Side-chain swaps in a minibinder against a FimD/PapC C-terminal domain

The target was the FimD/PapC C-terminal domain-containing protein from Escherichia coli.

Target sequence: TTMVTFTKKTGKAMLFDVKRPDGTPPPMAAEALTADGKSAGYIAQGGRLFVRNLDAEKGTLRIVWGSGQNDSCVIHYSVSGENARGNAVPVTHSVICTGE

Starting binder: SDDPELAGVVLSEDESMFLAFNRDMAEYYVKKHGLSKKELEKYKRMLERTALRLKKENPKELKKWADSFMDNMTNFKKIMEIFKRFLKLAKKMD

Structure prediction before any mutation:
Amino acid sequence: TTMVTFTKKTGKAMLFDVKRPDGTPPPMAAEALTADGKSAGYIAQGGRLFVRNLDAEKGTLRIVWGSGQNDSCVIHYSVSGENARGNAVPVTHSVICTGE
Amino acid sequence: SDDPELAGVVLSEDESMFLAFNRDMAEYYVKKHGLSKKELEKYKRMLERTALRLKKENPKELKKWADSFMDNMTNFKKIMEIFKRFLKLAKKMD
């Protein structure tokens, strides 16, 4: 277990403000999945997505709340540690979640 | 923070994430209970004060709360339970 980095060793906290193109958020409890299908977290109130330990500065998350074609959308994120102010406040990234 | 006694208190990244989650979920709570926008601001301030006060007075306790949230982010039922418990603590400490 010690060879698998636990969250307490490292981990960049990510906060996304997720909206669909019509300006509405995905519904609360929608699940965020990484490209390999693993759960990264859930949409909270107002489209806020709280994730930890994303391995790359760029990637995709698939947001799913049902099995139909209109029950998911994809975000493309690109984050930079260079904009950190050196305090502990997580950087909020505004993203648009588009249909697949 | 608006409270001068807490003005110099700095939260870790995980603790800030936890507070942000609780502040967002206060909106859910207020809507669920038919409470006003004024009451929403009251709850947001109460949650912030609680986190900052814990950081100042019992930082290991706040770290445990934040770690519990971060460890359970992929379990929606669990993070909702954590929010409810922290809100209860905040009401007690207020």

All structures and outcomes described here were computed predictions, with no experimental confirmation.

1. When it came to L11A with A20G, predicted binding got far worse than for the starting design, which served as the first reference. Binder A20, in helix 1, had rested against target F50, while loop residue L11 had only grazed target A88. The variant could not be placed reliably on the target. Glycine removes a methyl group and tends to loosen helices, so A20G was a plausible cause, but neither swap was tried alone.

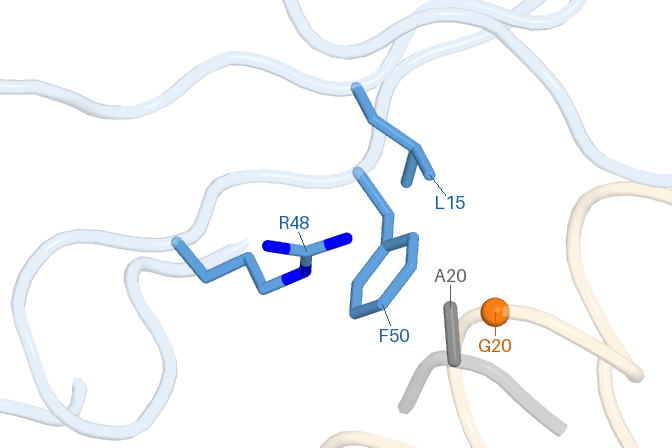
A20G beside target L15, R48 and F50, with the old side chain in gray, the new one in orange and target residues in blue. The close-ups each come from a single predicted structure, whose polar contacts are dashed; the text goes by what most predictions agree on, which may be fewer bonds.

2. The T74F variant was predicted to be a far weaker binder than the reference. Binder T74, in the loop before helix 4, had fitted against target S39 and A40, and with phenylalanine no dependable binding arrangement emerged. A bulky ring probably had too little room there.

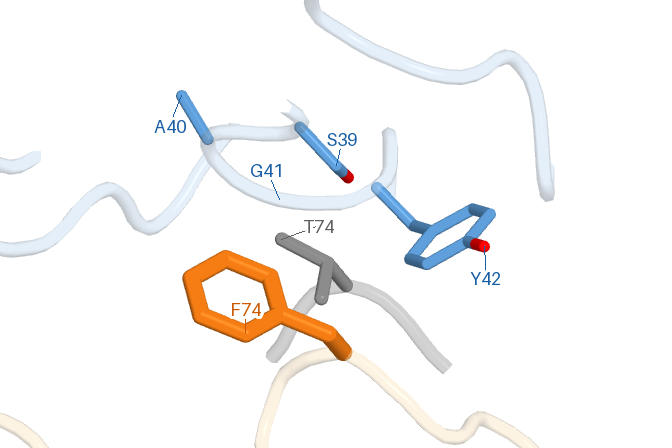
T74F with target S39, A40, G41 and Y42.

3. In this binder, L11M with Y28W hardly altered predicted binding, so neither was kept. Binder W28, in helix 1, lay against target M28 and Q45 as the tyrosine had, and M11 only brushed target G86 and N87. Elsewhere, binder D24 gained a hydrogen bond to the backbone of target Q45 and binder M80 reached target M28, while binder M17 and E27 drew away from target A13 and Q45, respectively. Either aromatic ring seemed acceptable at position 28.

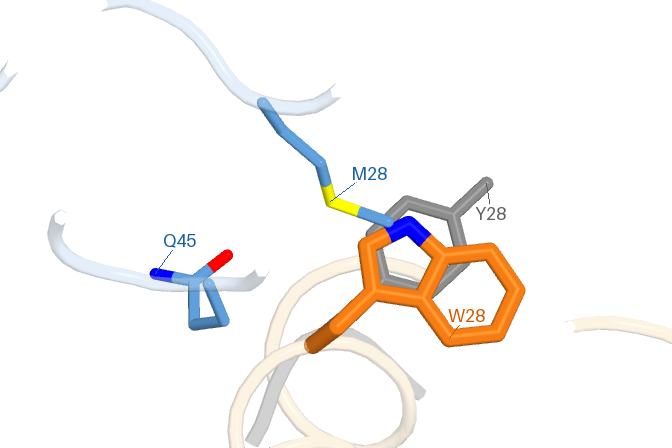
Y28W with target M28 and Q45.

4. Adding V10T and K84N made modelled binding much tighter, and this variant became the reference. Neither binder position, 10 in a loop or 84 in helix 4, held a consistent contact with the target before or after. The visible change was at binder M25, which now met target A44 and Q45. An indirect effect on the binder's fold or seating was possible, but the contacts did not explain so large a gain or show which swap mattered.

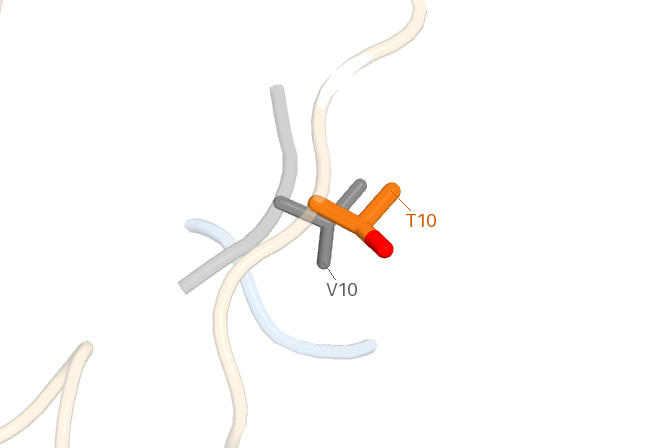
V10T, with no target residue near enough to be drawn.

5. Predicted affinity increased following D24T, which joined V10T and K84N in the reference. Binder D24, in helix 1, had formed a salt bridge with target R48. Threonine gave up that charge pairing but stayed against R48 and also reached target Q45 and F50. Its methyl group may have suited this partly nonpolar spot better than a carboxylate, which is costly to shield from water. The gain came even though binder F21 lost its contact with target A44, and binder M25 and E27 eased away from target Q45.

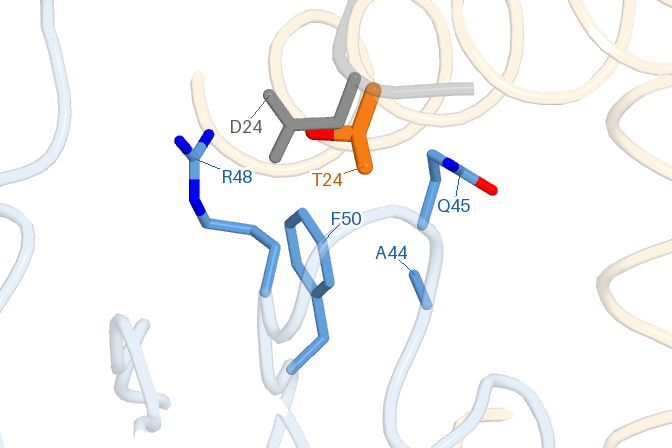
D24T with target A44, Q45, R48 and F50.

6. With M17K, computed binding got far worse. Binder M17, in helix 1, had nestled among target A13, M14, L15, F50 and P90, an entirely nonpolar group. The lysine variant had no trustworthy placement on the target. Lysine is long and flexible like methionine, so the likely problem was burying its charge without a partner.

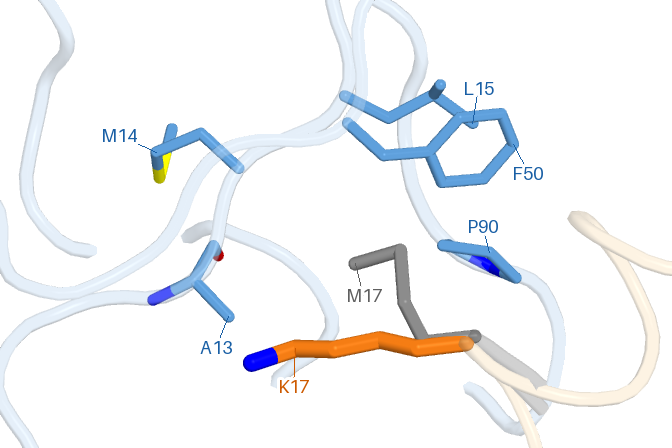
M17K laid onto the earlier design's pose, with target A13, M14, L15, F50 and P90.

7. The D71N variant was about level with the reference in predicted binding and was not carried forward. Binder D71, in helix 3, had made a salt bridge to target R52, and asparagine replaced it with a hydrogen bond to the same arginine. A neutral polar partner of similar size apparently served about as well as a charged one.

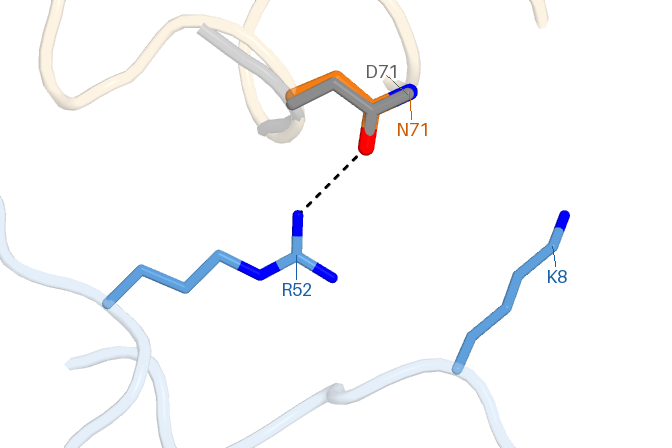
D71N with target K8 and R52.

8. Together, L11F and F76M sharply reduced modelled binding. Binder F76, in helix 4, had pressed against target M28, A29 and Y42; methionine kept M28 and Y42 but missed A29. Binder M25 also lost target A44. A new backbone hydrogen bond from binder F11 to target N87 and a contact from binder M80 to target M28 did not compensate. Losing the broad, rigid ring at 76 was a reasonable explanation, although L11F could have contributed.

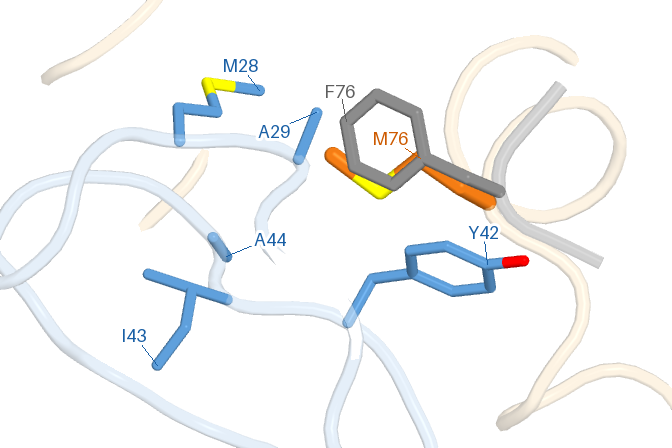
F76M with target M28, A29, Y42, I43 and A44.

9. Adding E13W and T74L was predicted to make binding much weaker. In helix 1, binder E13 had only skimmed target N83 and A84, whereas tryptophan settled against target P90. Binder L74 kept target A40 but lost S39. The salt bridge from binder D71 to target R52 disappeared, as did the contact from binder M25 to target A44. Taken with T74F, this suggested that position 74 disfavored large nonpolar side chains, though the share due to E13W remained unknown.

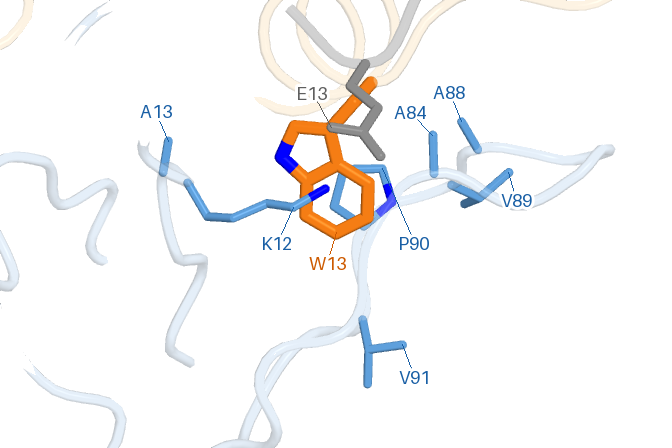
E13W with nearby target residues, including A13, A84, A88 and P90.

10. Relative to the reference, computed affinity decreased following E27D. Binder position 27, in helix 1, made only glancing contact with target Q45 with either side chain, so the contacts did not explain the drop. Aspartate favors helices less than glutamate does, which may have mattered.

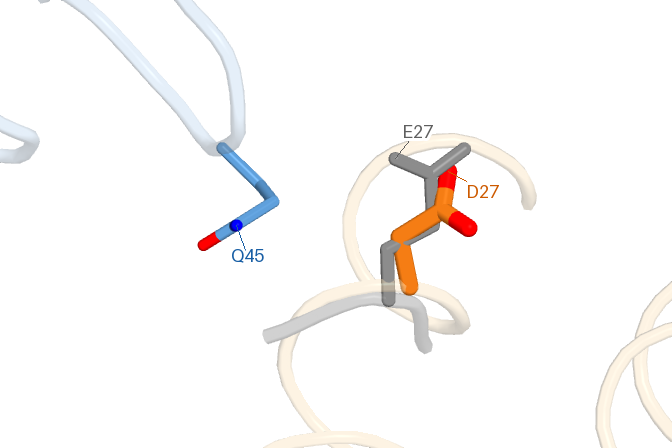
E27D with target Q45.

11. As for F76Q, predicted binding got far worse. The binder's phenylalanine had covered target M28, A29 and Y42, and the glutamine variant yielded no reliable complex. A polar amide was presumably a poor match for that largely hydrophobic patch. Because this swap came alone, it showed that position 76 mattered in its own right.

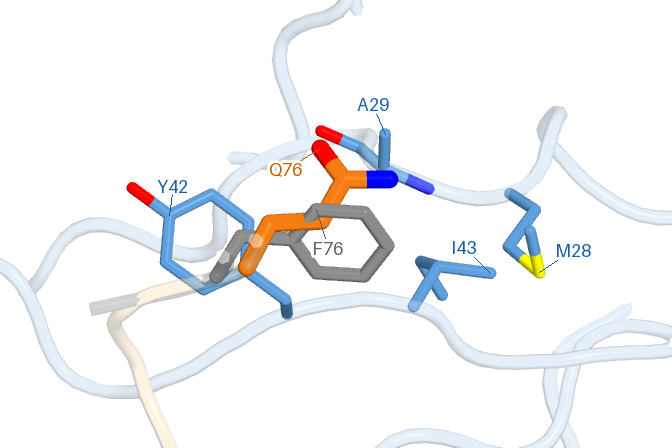
F76Q laid onto the earlier design's pose, with target M28, A29, Y42 and I43.

12. The variant carrying K31R and F76L was a weaker predicted binder than the reference. Binder position 31, in helix 1, stayed at the fringe of target Q45. Binder L76 held target A29 and Y42 but lost M28, which binder M80 now touched, and binder M25 lost target A44. Leucine seemed to preserve some of phenylalanine's hydrophobic fit without spanning the whole patch. That would agree with a milder loss than for F76Q, although the effect of K31R could not be separated.

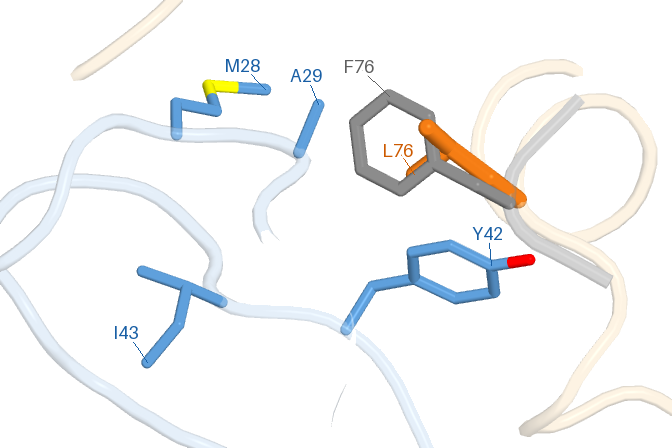
F76L with target M28, A29, Y42 and I43.

13. In this binder, L11K with D71W greatly reduced expected binding. Binder K11 lost leucine's faint contact with target A88, and binder W71 lay against target K8 in place of the salt bridge to target R52. The binder shifted on the target, with its M17 losing target A13 and its M25 losing target A44. Since D71N had removed the charge at no clear cost, tryptophan's bulk, the lost polar contact or the new lysine seemed likelier causes than the missing negative charge.

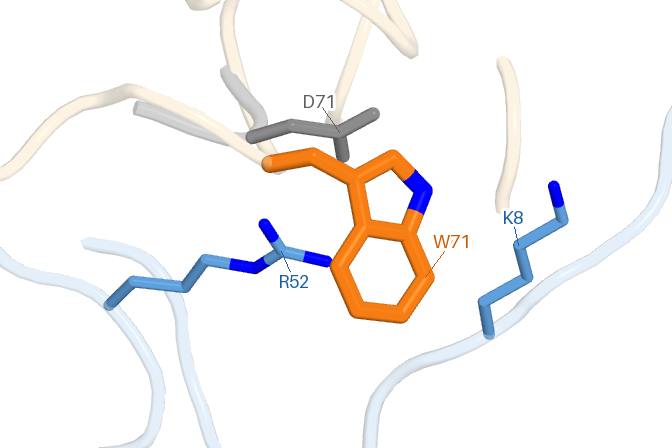
D71W with target K8 and R52.

14. Introducing M25E made modelled binding far weaker. Binder M25, in helix 1, had leaned on target M28 and A44, and with glutamate the binder's position became uncertain. A carboxylate probably could not pay for shedding its water beside those nonpolar side chains.

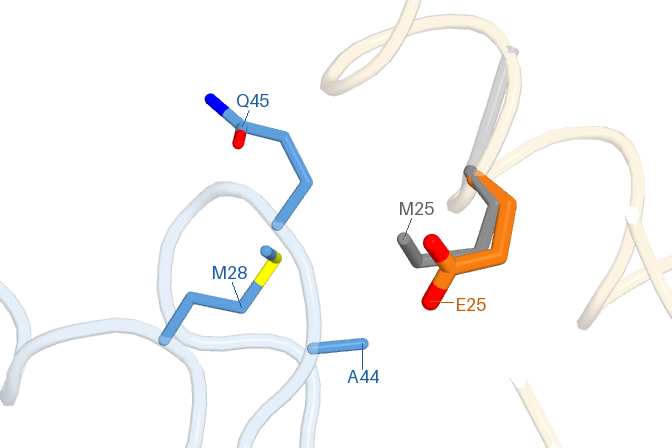
M25E laid onto the earlier design's pose, with target M28, A44 and Q45.

15. Predicted affinity fell steeply following M17Y with Y28K. Binder M17 had filled the nonpolar site around target L15 and F50, and binder Y28 had covered target M28 and Q45. No convincing complex remained to inspect. Tyrosine may have been too wide or polar at 17, and lysine lacked an aromatic face at 28, but either swap or both could have been responsible.

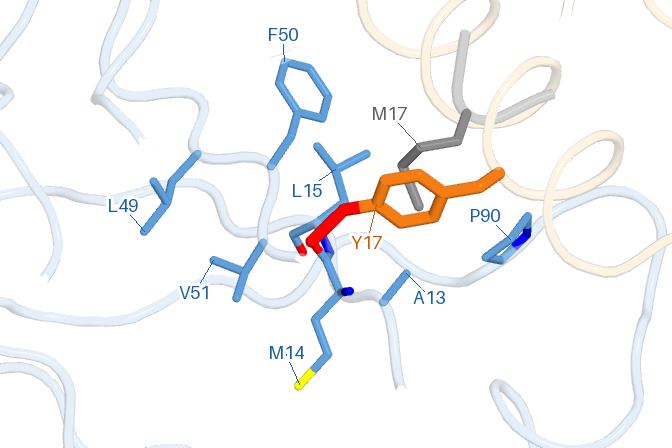
M17Y with nearby target residues, including A13, M14, L15, F50 and P90.

16. When it came to M25A, computed binding got far worse. The binder's methionine had reached target M28 and A44, whereas the alanine variant could not be positioned with confidence. Alanine is uncharged and comfortable in a helix, so charge alone was unlikely to be the whole story for M25E. Both results pointed to a need for a long nonpolar side chain.

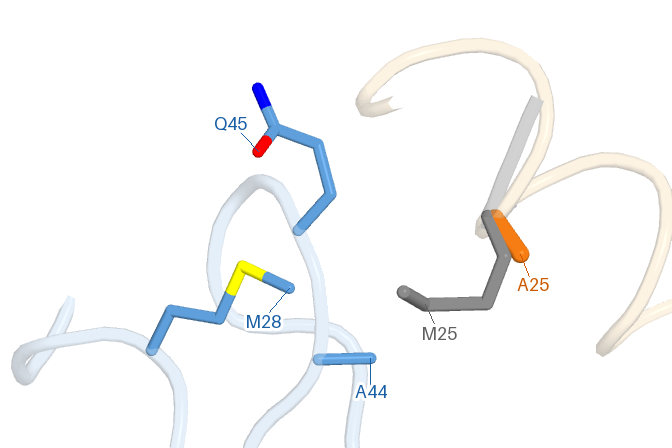
M25A with target M28, A44 and Q45.

17. The variant combining M17I and E27D was predicted to bind far more weakly than the reference. Binder I17 retained target A13, L15, F50 and P90 but lost M14, while binder D27 remained marginal to target Q45. E27D alone had cost less, which suggested that M17I added its own penalty. Hydrophobicity was apparently not enough at 17, where branched isoleucine may have fitted less well than flexible methionine.

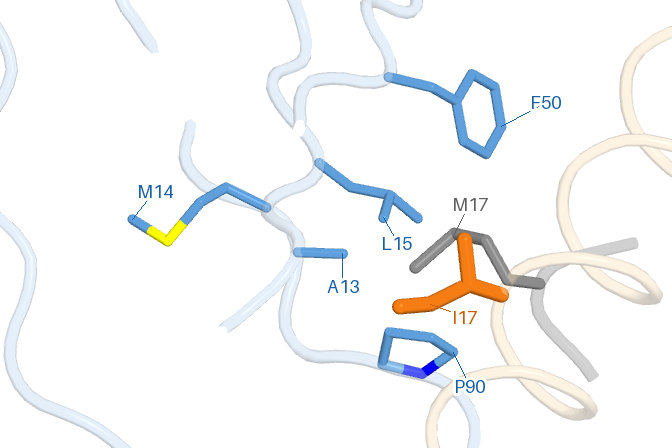
M17I with target A13, M14, L15, F50 and P90.

The best design overall was variant 5, which carried V10T, D24T and K84N and was predicted to bind far better than the start.

Final binder: SDDPELAGVTLSEDESMFLAFNRTMAEYYVKKHGLSKKELEKYKRMLERTALRLKKENPKELKKWADSFMDNMTNFKKIMEIFNRFLKLAKKMD

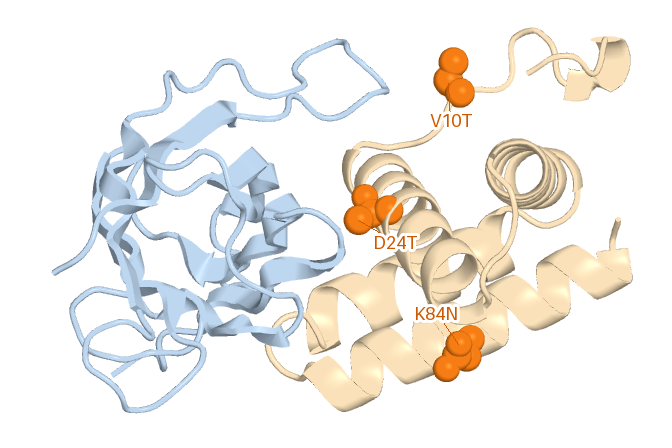
The final complex, with the target in pale blue, the binder in pale orange and side chains that differ from the start as orange spheres.

Against this target, the predictions favored closely fitted nonpolar side chains at binder positions 17, 25 and 76. That meant methionine at 17 for the site around target M14, L15 and F50, methionine at 25 for target M28 and A44, and phenylalanine at 76 across target M28, A29 and Y42. Binder A20, F21, F69 and M73 also surrounded target F50, although none was tested alone.

Small polar residues were favored nearby: threonine at binder 24 against target Q45, R48 and F50, threonine at binder 74 against target S39 and A40, and aspartate or asparagine at binder 71 facing target R52. On the binder, either tyrosine or tryptophan appeared to suit position 28, glutamate was preferred to aspartate at 27, and T10 with N84 helped as a pair without steady target contact.

The changes to avoid, by these predictions, were charge at binder 17 or 25, a shortened side chain at 25, bulk at 74 and loss of the ring at 76. Even conservative nonpolar swaps at 17 and 76 appeared only in variants with weaker predicted binding, so shape seemed to matter alongside hydrophobicity.